Client: A glutamate stands out at this site, ringed by basic and aromatic side chains from the binder. It belongs to the target, the mannitol-specific phosphotransferase enzyme IIA component from unclassified Bacillota.

The target sequence is: MKFSFKSKKALPILMKENIIIEKQTMSVKEAIDKVGAMMIKSGYVKKGYIDGMHRRDEDLSVFLGNLLAIPHGVHDVKDEIIASGMVVLIVPDGIDWHGNVAKVIIGLAGKDGEHMSILANLATIFEELETAQKLVDSRDIDFIYQTMTQ

The starting design, a 71-residue minibinder, is: SAEEEELKREGEEIAAQSRTPFRRFKRRLLEYDASENKDEKTLMQIHKDWVDDGEELNGKQQKLEKKIAAL

Predicted complex (target, then binder):
């Protein structure tokens, strides 16, 4: 087993440059495309992952409550995942996510089941609506990064 | 007014309930991680239950917003 080889290919789960605040609202399609493009640029996924993210949201909404949506790919695009990671898109004016207001859009990829621990941590962070709202209202990249990586 | 106070209490109740989907998801995920039989269908059901819980709460919030708008 080449444990050191895997550690050399591991990217940080979240990089500060992947926290973007967009003052203008957008459609669900635009939000998924944007976080998908950020994930491709960062080396987390290949281009085919974006179609899988759209298909997931169409099959089972990725809006999870407390202003949070977590776009991620369907199982059949798992081979498009290069490394586990997430990107964060903040839209303070909100996105109409199939009749729900989303303001925190997190693109997520989890290689070899690693997405489960990431989801558990996100569920802890976003359990309180007040926490989600404070994160959005801060308009502060450093605060958002610290909250997301604690 | 009494009507305004009742709508405020309803809003506070919905906000308190918004924790439940996240707590349920975390609990079921921990149970899954500890289980001997891990399969994709179980993970999808855990995810679906989280989405369904959120949609139920959003429905309550939409009804409340309609009542407030009618004042």
């Amino acid at each position: 087993m080449k444990f050191s080889f895997k550690s050399k290919k591991a990217l940080p789960i979240l990089m500060k440059e992947n926290i973007i605040i967009e003052k203008q609202t957008m459609s669900v399609k635009e939000a998924i495309d944007k976080v998908g493009a950020m994930m491709i640029k960062s080396g987390y996924v290949k281009k085919g992952y974006i179609d899988g993210m759209h298909r997931r949201d169409e099959d089972l909404s990725v809006f999870l409550g407390n202003l949070l949506a977590i776009p991620h790919g369907v199982h059949d695009v798992k081979d498009e995942i290069i490394a586990s990671g997430m990107v964060v898109l903040i839209v303070p004016d909100g996105i109409d996510w199939h009749g729900n207001v989303a303001k925190v859009i997190i693109g997520l990829a989890g290689k070899d089941g690693e997405h489960m621990s990431i989801l558990a941590n996100l569920a802890t962070i976003f359990e309180e609506l007040e926490t989600a709202q404070k994160l959005v209202d801060s308009r502060d990249i450093d605060f958002i990064y610290q909250t997301m990586t604690q | 007014s009494a009507e305004e106070e009742e709508l405020k209490r309803e809003g506070e109740e919905i906000a308190a309930q918004s924790r439940t989907p996240f707590r349920r998801f975390k609990r079921r995920l921990l149970e899954y991680d500890a289980s001997e039989n891990k399969d994709e269908k179980t993970l999808m059901q855990i995810h679906k239950d989280w989405v369904d819980d959120g949609e139920e709460l959003n429905g309550k919030q939409q009804k409340l917003e309609k009542k407030i708008a009618a004042l």

How do they meet?

Consultant: All the structures and outcomes here are computed predictions, and none comes from an experiment. That glutamate is target E127, met by R19, F22, R23 and K26 on the binder's first helix. The binder's second helix runs past target L60, S61 and L64 toward G99 and N100.

Client: The first trial makes R19M and Q62D in the binder. What happens?

Consultant: Predicted affinity is lower. Binder R19 forms a salt bridge with target E128, and binder Q62 hydrogen-bonds to the backbone of target G99. Methionine lacks the charge, and aspartate is shorter than glutamine and cannot donate a hydrogen bond. Either could matter, but the variant has no reliable pose to inspect.

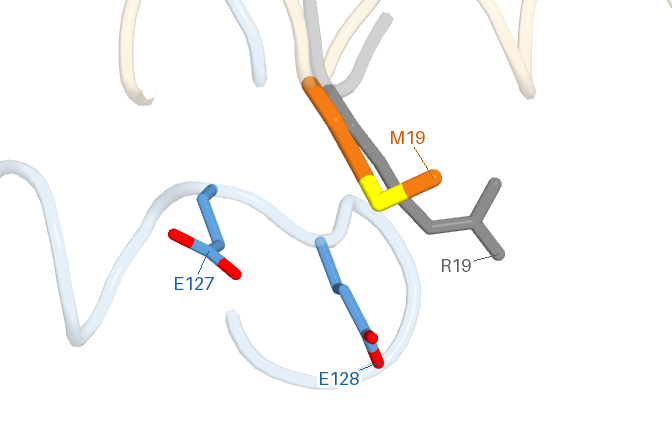
R19M is shown near target E127 and E128, with the old side chain gray, the new one orange and target residues blue. These views use one predicted model apiece and draw its polar contacts as dashes; the text goes by what most predictions agree on, which may be fewer bonds.

Client: What about R23H with E55F?

Consultant: The calculation disfavors the pair. Binder R23 makes a salt bridge with target E127, while binder E55, on the second helix, only grazes target S61. A shorter, mostly neutral histidine probably gives up the bridge, though the variant's placement is uncertain and the phenylalanine may share the blame.

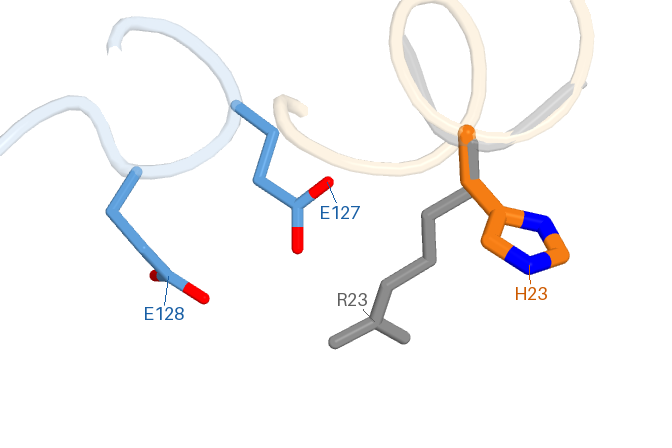
R23H is shown beside target E127 and E128.

Client: And R19W alone?

Consultant: It is predicted to weaken binding greatly. The arginine lies against target E127 and E128, pairing with the latter, and with tryptophan no dependable pose emerges. Both replacements tried here remove the positive charge, which suggests that this acidic patch prefers a basic partner to a hydrophobic one.

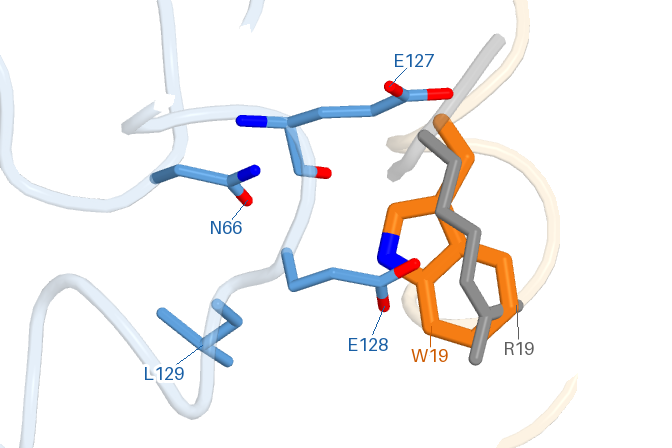
R19W is shown with target N66, E127, E128 and L129.

Client: How do M44F and K48M fare on the second helix?

Consultant: Predicted affinity drops, so the starting sequence remains the working design. Binder M44 rests against target R56, and binder K48 against target L60. The variant cannot be placed with confidence. Added hydrophobicity apparently does not suffice here, although the two effects cannot be separated.

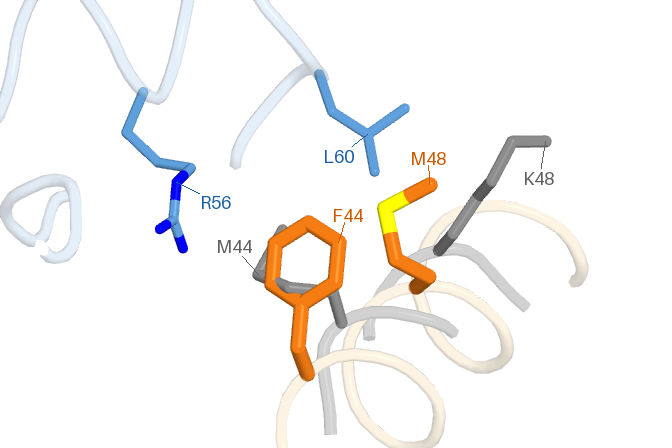
M44F and K48M are shown near target R56 and L60.

Client: What does N58D do?

Consultant: It is predicted to strengthen binding greatly, and it enters the working design. On the second helix, the asparagine hydrogen-bonds to target N100 and the backbone of G99. Aspartate keeps the N100 bond, trades the G99 backbone for that of V101, and lies against target F63. A carboxylate is a strong acceptor for backbone amides, which may explain the gain. Nearby, binder E55 and Q62 pick up target N100 and V101 respectively, while some distant contacts lapse, including binder E40 with target H75.

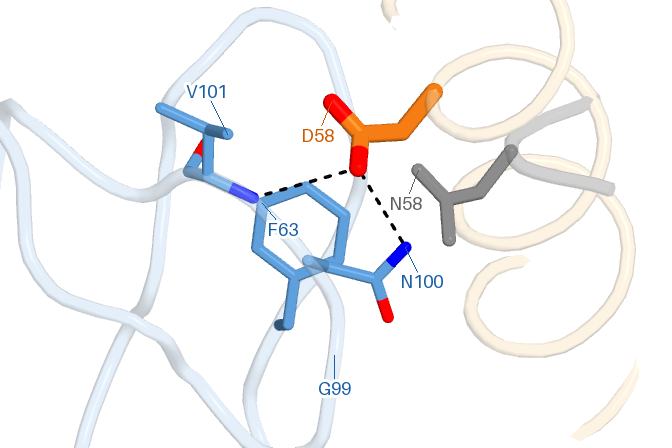
N58D is shown among target F63, G99, N100 and V101.

Client: Suppose K48D and D58Y come next.

Consultant: Predicted affinity is far lower. Binder K48 touches target L60, and binder D58 bonds to target N100 and V101; the variant has no trustworthy pose. A bulky tyrosine is unlikely to reproduce the aspartate's bonds, but shortening position 48 and reversing its charge could also contribute.

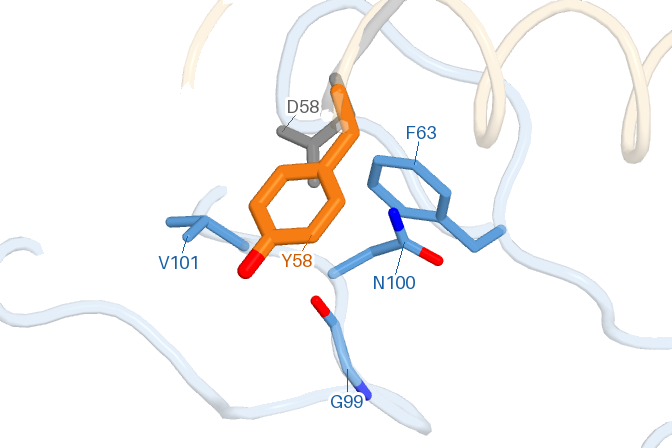
D58Y is laid onto the earlier design's pose, near target F63, G99, N100 and V101.

Client: What of Y32W with M44E?

Consultant: The calculation favors them, and both are carried forward. Position 32, on the binder's first helix, has no steady target contact before or after this trial, and position 44 gives up its contact with target R56. Glutamate might feel that arginine's charge at a distance, but the contacts do not explain the gain, and neither change can take sole credit.

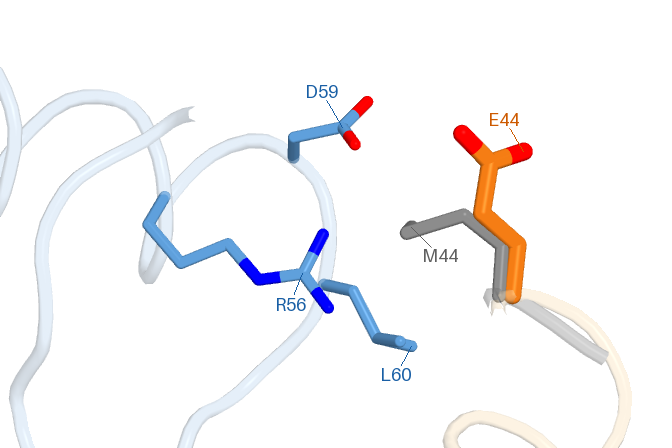
M44E is shown with target R56, D59 and L60.

Client: How does W50A turn out?

Consultant: Predicted affinity is higher, so A50 joins the working design. The tryptophan, on the second helix, touches target L64 and A123 and hydrogen-bonds to the L64 backbone, whereas alanine scarcely reaches L64. The first helix adjusts: binder F25 moves from target L119 to L64, binder K26 shifts its packing from target A123 and T124 to A120, and binder S18 bonds to the backbone of target E127. Removing the large ring may let the surrounding residues settle better.

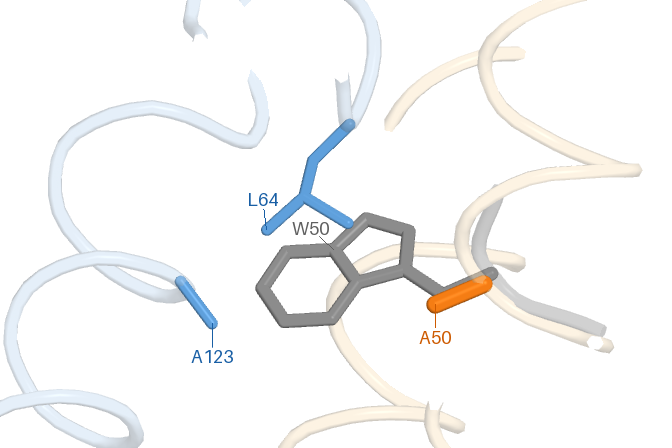
W50A is shown beside target L64 and A123.

Client: And E55T?

Consultant: That change is strongly disfavored by the calculation. Binder E55 lies against target N100, while threonine finds no steady contact and the pose shifts. Binder R19 loses its packing against target E127 and E128, although binder F22 gains target L64 and binder R23 pairs with target E128. The new contacts apparently fail to compensate.

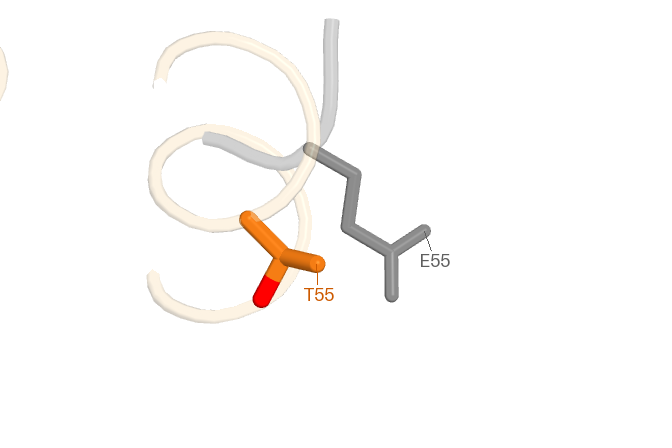
E55T is shown with the old binder laid onto the new pose, and no target residue close enough to draw.

Client: What comes of T42V?

Consultant: Predicted affinity is essentially unchanged, and the working design keeps threonine. Neither side chain at this second-helix position makes lasting contact with the target, so exchanging a hydroxyl for a methyl plausibly matters little.

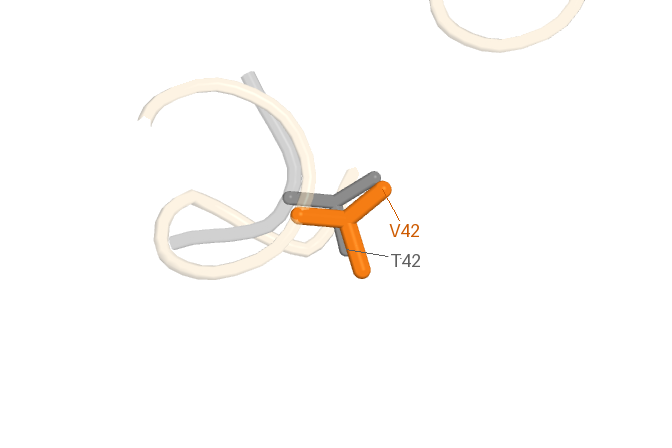
T42V is shown with no target residue near enough to draw.

Client: How about Q17K on the first helix?

Consultant: It is predicted to weaken binding sharply. Binder Q17 has no steady target contact, yet the lysine variant has no reliable pose. The contacts leave this result unexplained.

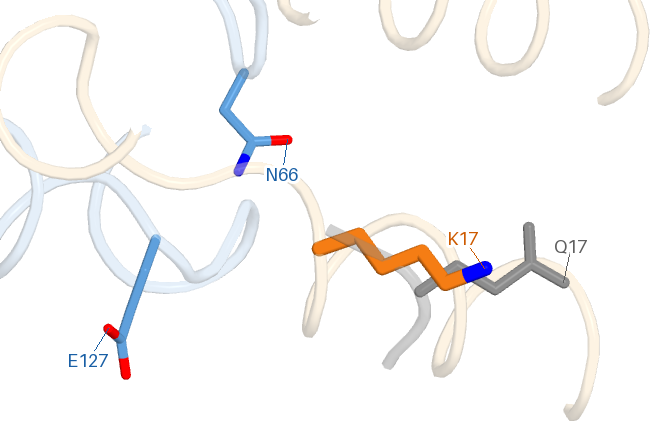
Q17K is laid onto the earlier design's pose, with target N66 and E127.

Client: And E3K?

Consultant: The calculation is indifferent to it, and it is not kept. Position 3 sits at the start of the binder's first helix and engages the target with neither side chain, which probably explains why the charge reversal is tolerated.

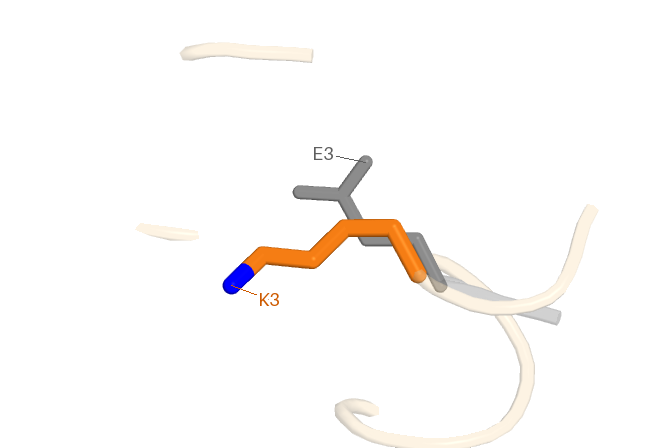
E3K is shown with no target residue within drawing range.

Client: What happens with D58N?

Consultant: Predicted affinity falls steeply. Binder D58 touches target F63 and bonds to N100 and the V101 backbone, and restoring asparagine leaves the placement uncertain. The two side chains are nearly the same size, so this reversal, like the forward change, points to the carboxylate's charge and hydrogen bonding.

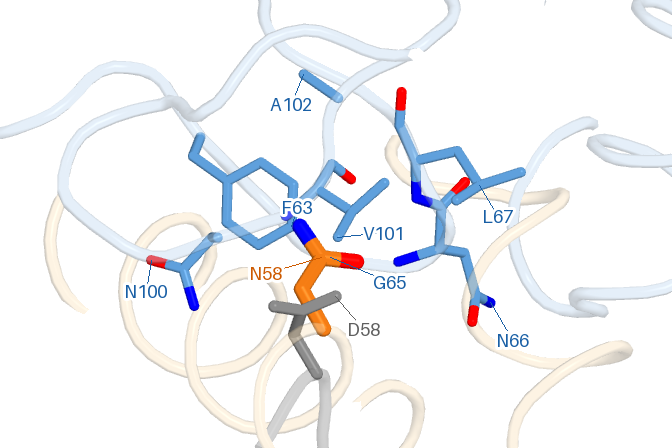
D58N is laid onto the earlier design's pose, among target residues including F63, N100 and V101.

Client: How does V51T fare?

Consultant: It is predicted to weaken binding by a wide margin. Binder V51, on the second helix, sits against target L60 and S61, and the threonine variant cannot be placed reliably. Threonine has much the same shape but replaces a methyl with a hydroxyl, so the spot beside that leucine seems to need a nonpolar surface.

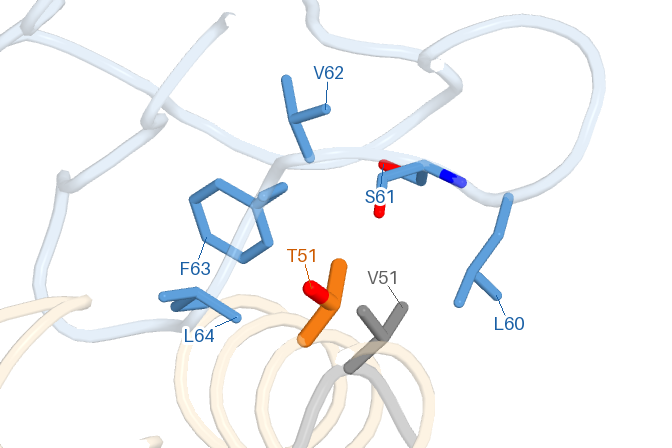
V51T is laid onto the earlier design's pose, beside target residues including L60, S61 and L64.

Client: What about G54V together with D58K?

Consultant: The calculation strongly disfavors them. Binder G54 only brushes target F63, L64 and G65, and valine makes fuller contact with F63 and L64. Lysine abandons target N100 and V101 for G99 and the backbone of H98, while binder Q61 loses target N66 and L129. Losing the aspartate is a likely cause, given D58N, but the valine's own effect is unknown.

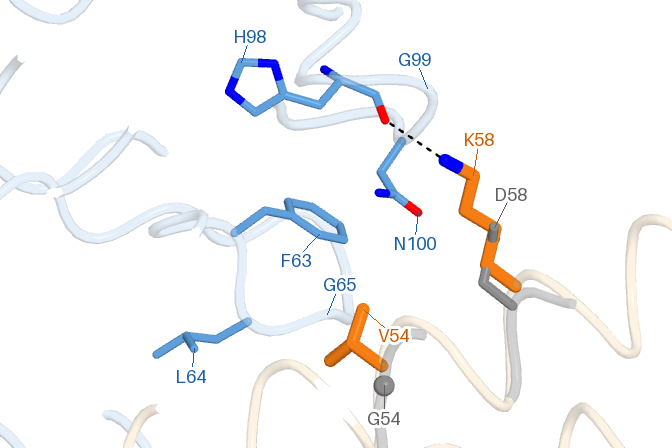
G54V and D58K are shown with the old binder laid onto the new pose, near target F63, L64, H98, G99 and N100.

Client: What does P21A with E55T give?

Consultant: Predicted affinity is higher, and both changes enter the working design. Position 21, in the binder's first helix, makes no lasting target contact as proline or alanine. Binder T55 keeps the glutamate's contact with target N100 and adds a backbone hydrogen bond with it, while binder S18 and Q61 lose their bonds to target E127 and N66 respectively. E55T alone is strongly disfavored in the same working design, so P21A changes how it fares. Proline disrupts helices, and alanine may let the first helix take a shape that accommodates threonine's new bond, but P21A is never tried alone.

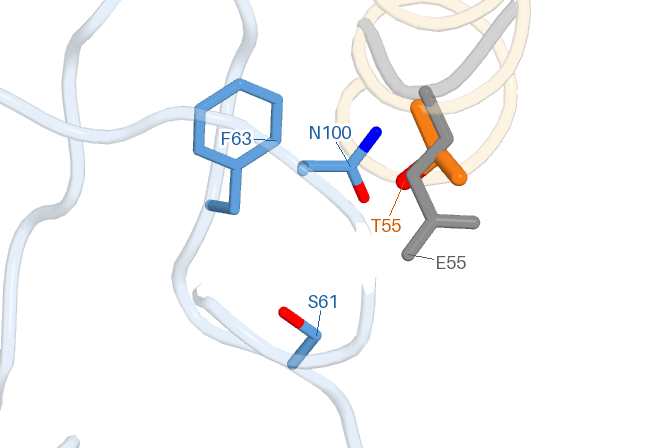
E55T is shown near target S61, F63 and N100.

Client: And F22V with F25S?

Consultant: Together they are predicted to weaken binding severely. On the first helix, binder F22 spans target L64, G65, N66, A123, F126 and E127, and binder F25 leans on target L64. No dependable pose remains with the smaller side chains. They probably cannot fill the space between the target's loop and helix, though each ring's share of the loss is unknown.

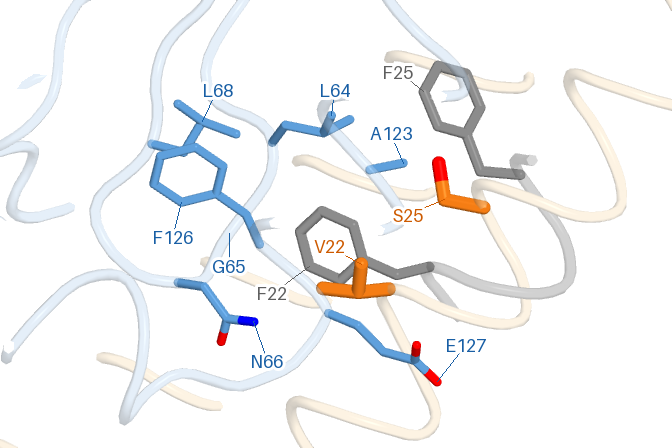
F22V and F25S are shown among target residues including L64, N66, A123, F126 and E127.

Client: What is the effect of D33E?

Consultant: Predicted affinity stays about the same, and the working design retains aspartate. Either acid at this first-helix position rests against target M116, so the extra methylene appears to add little.

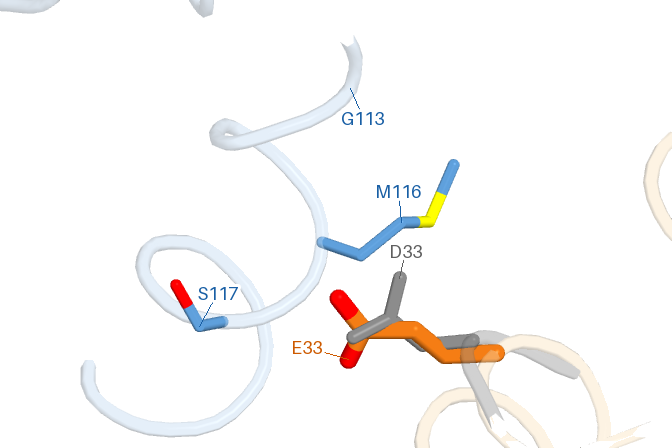
D33E is shown with target G113, M116 and S117.

Client: Which design comes out best overall?

Consultant: The one carrying P21A, Y32W, M44E, W50A, E55T and N58D. Its predicted affinity is far higher than the starting design's, and its interface is modelled with confidence.

Its sequence is: SAEEEELKREGEEIAAQSRTAFRRFKRRLLEWDASENKDEKTLEQIHKDAVDDGTELDGKQQKLEKKIAAL

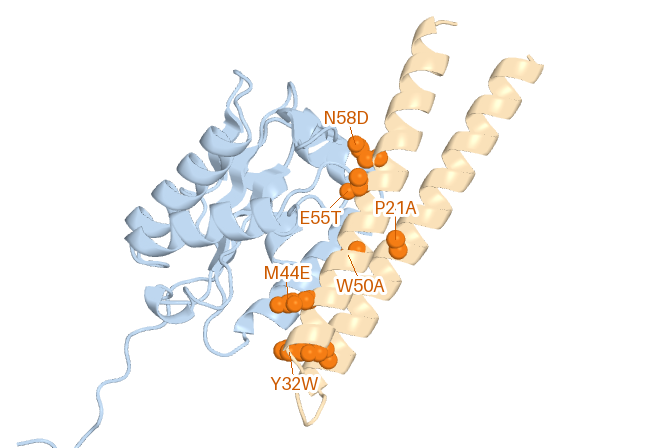
The whole final complex is shown with the target pale blue, the binder pale orange and the side chains that differ from the start as orange spheres.

Client: So what does this target want from a binder?

Consultant: The predictions most clearly favor aspartate at binder position 58, bonding to target N100 and the V101 backbone. On the first helix, they favor arginine at 19 facing target E128 and, on the weaker evidence of paired changes, arginine at 23 facing target E127 and aromatic rings at 22 and 25 beside target L64. On the second helix, they favor nonpolar valine at 51 against target L60 and S61, and small alanine over tryptophan at 50. Threonine at 55 is favored alongside alanine at 21, and tryptophan at 32 with glutamate at 44 is likewise supported only as a pair.

The calculation argues against hydrophobic replacements at binder position 19, a hydroxyl at 51, lysine at 17, threonine at 55 while proline remains at 21, and giving up the carboxylate at 58. Lysine at 48 is also worth keeping, since both paired changes that remove it lower predicted affinity.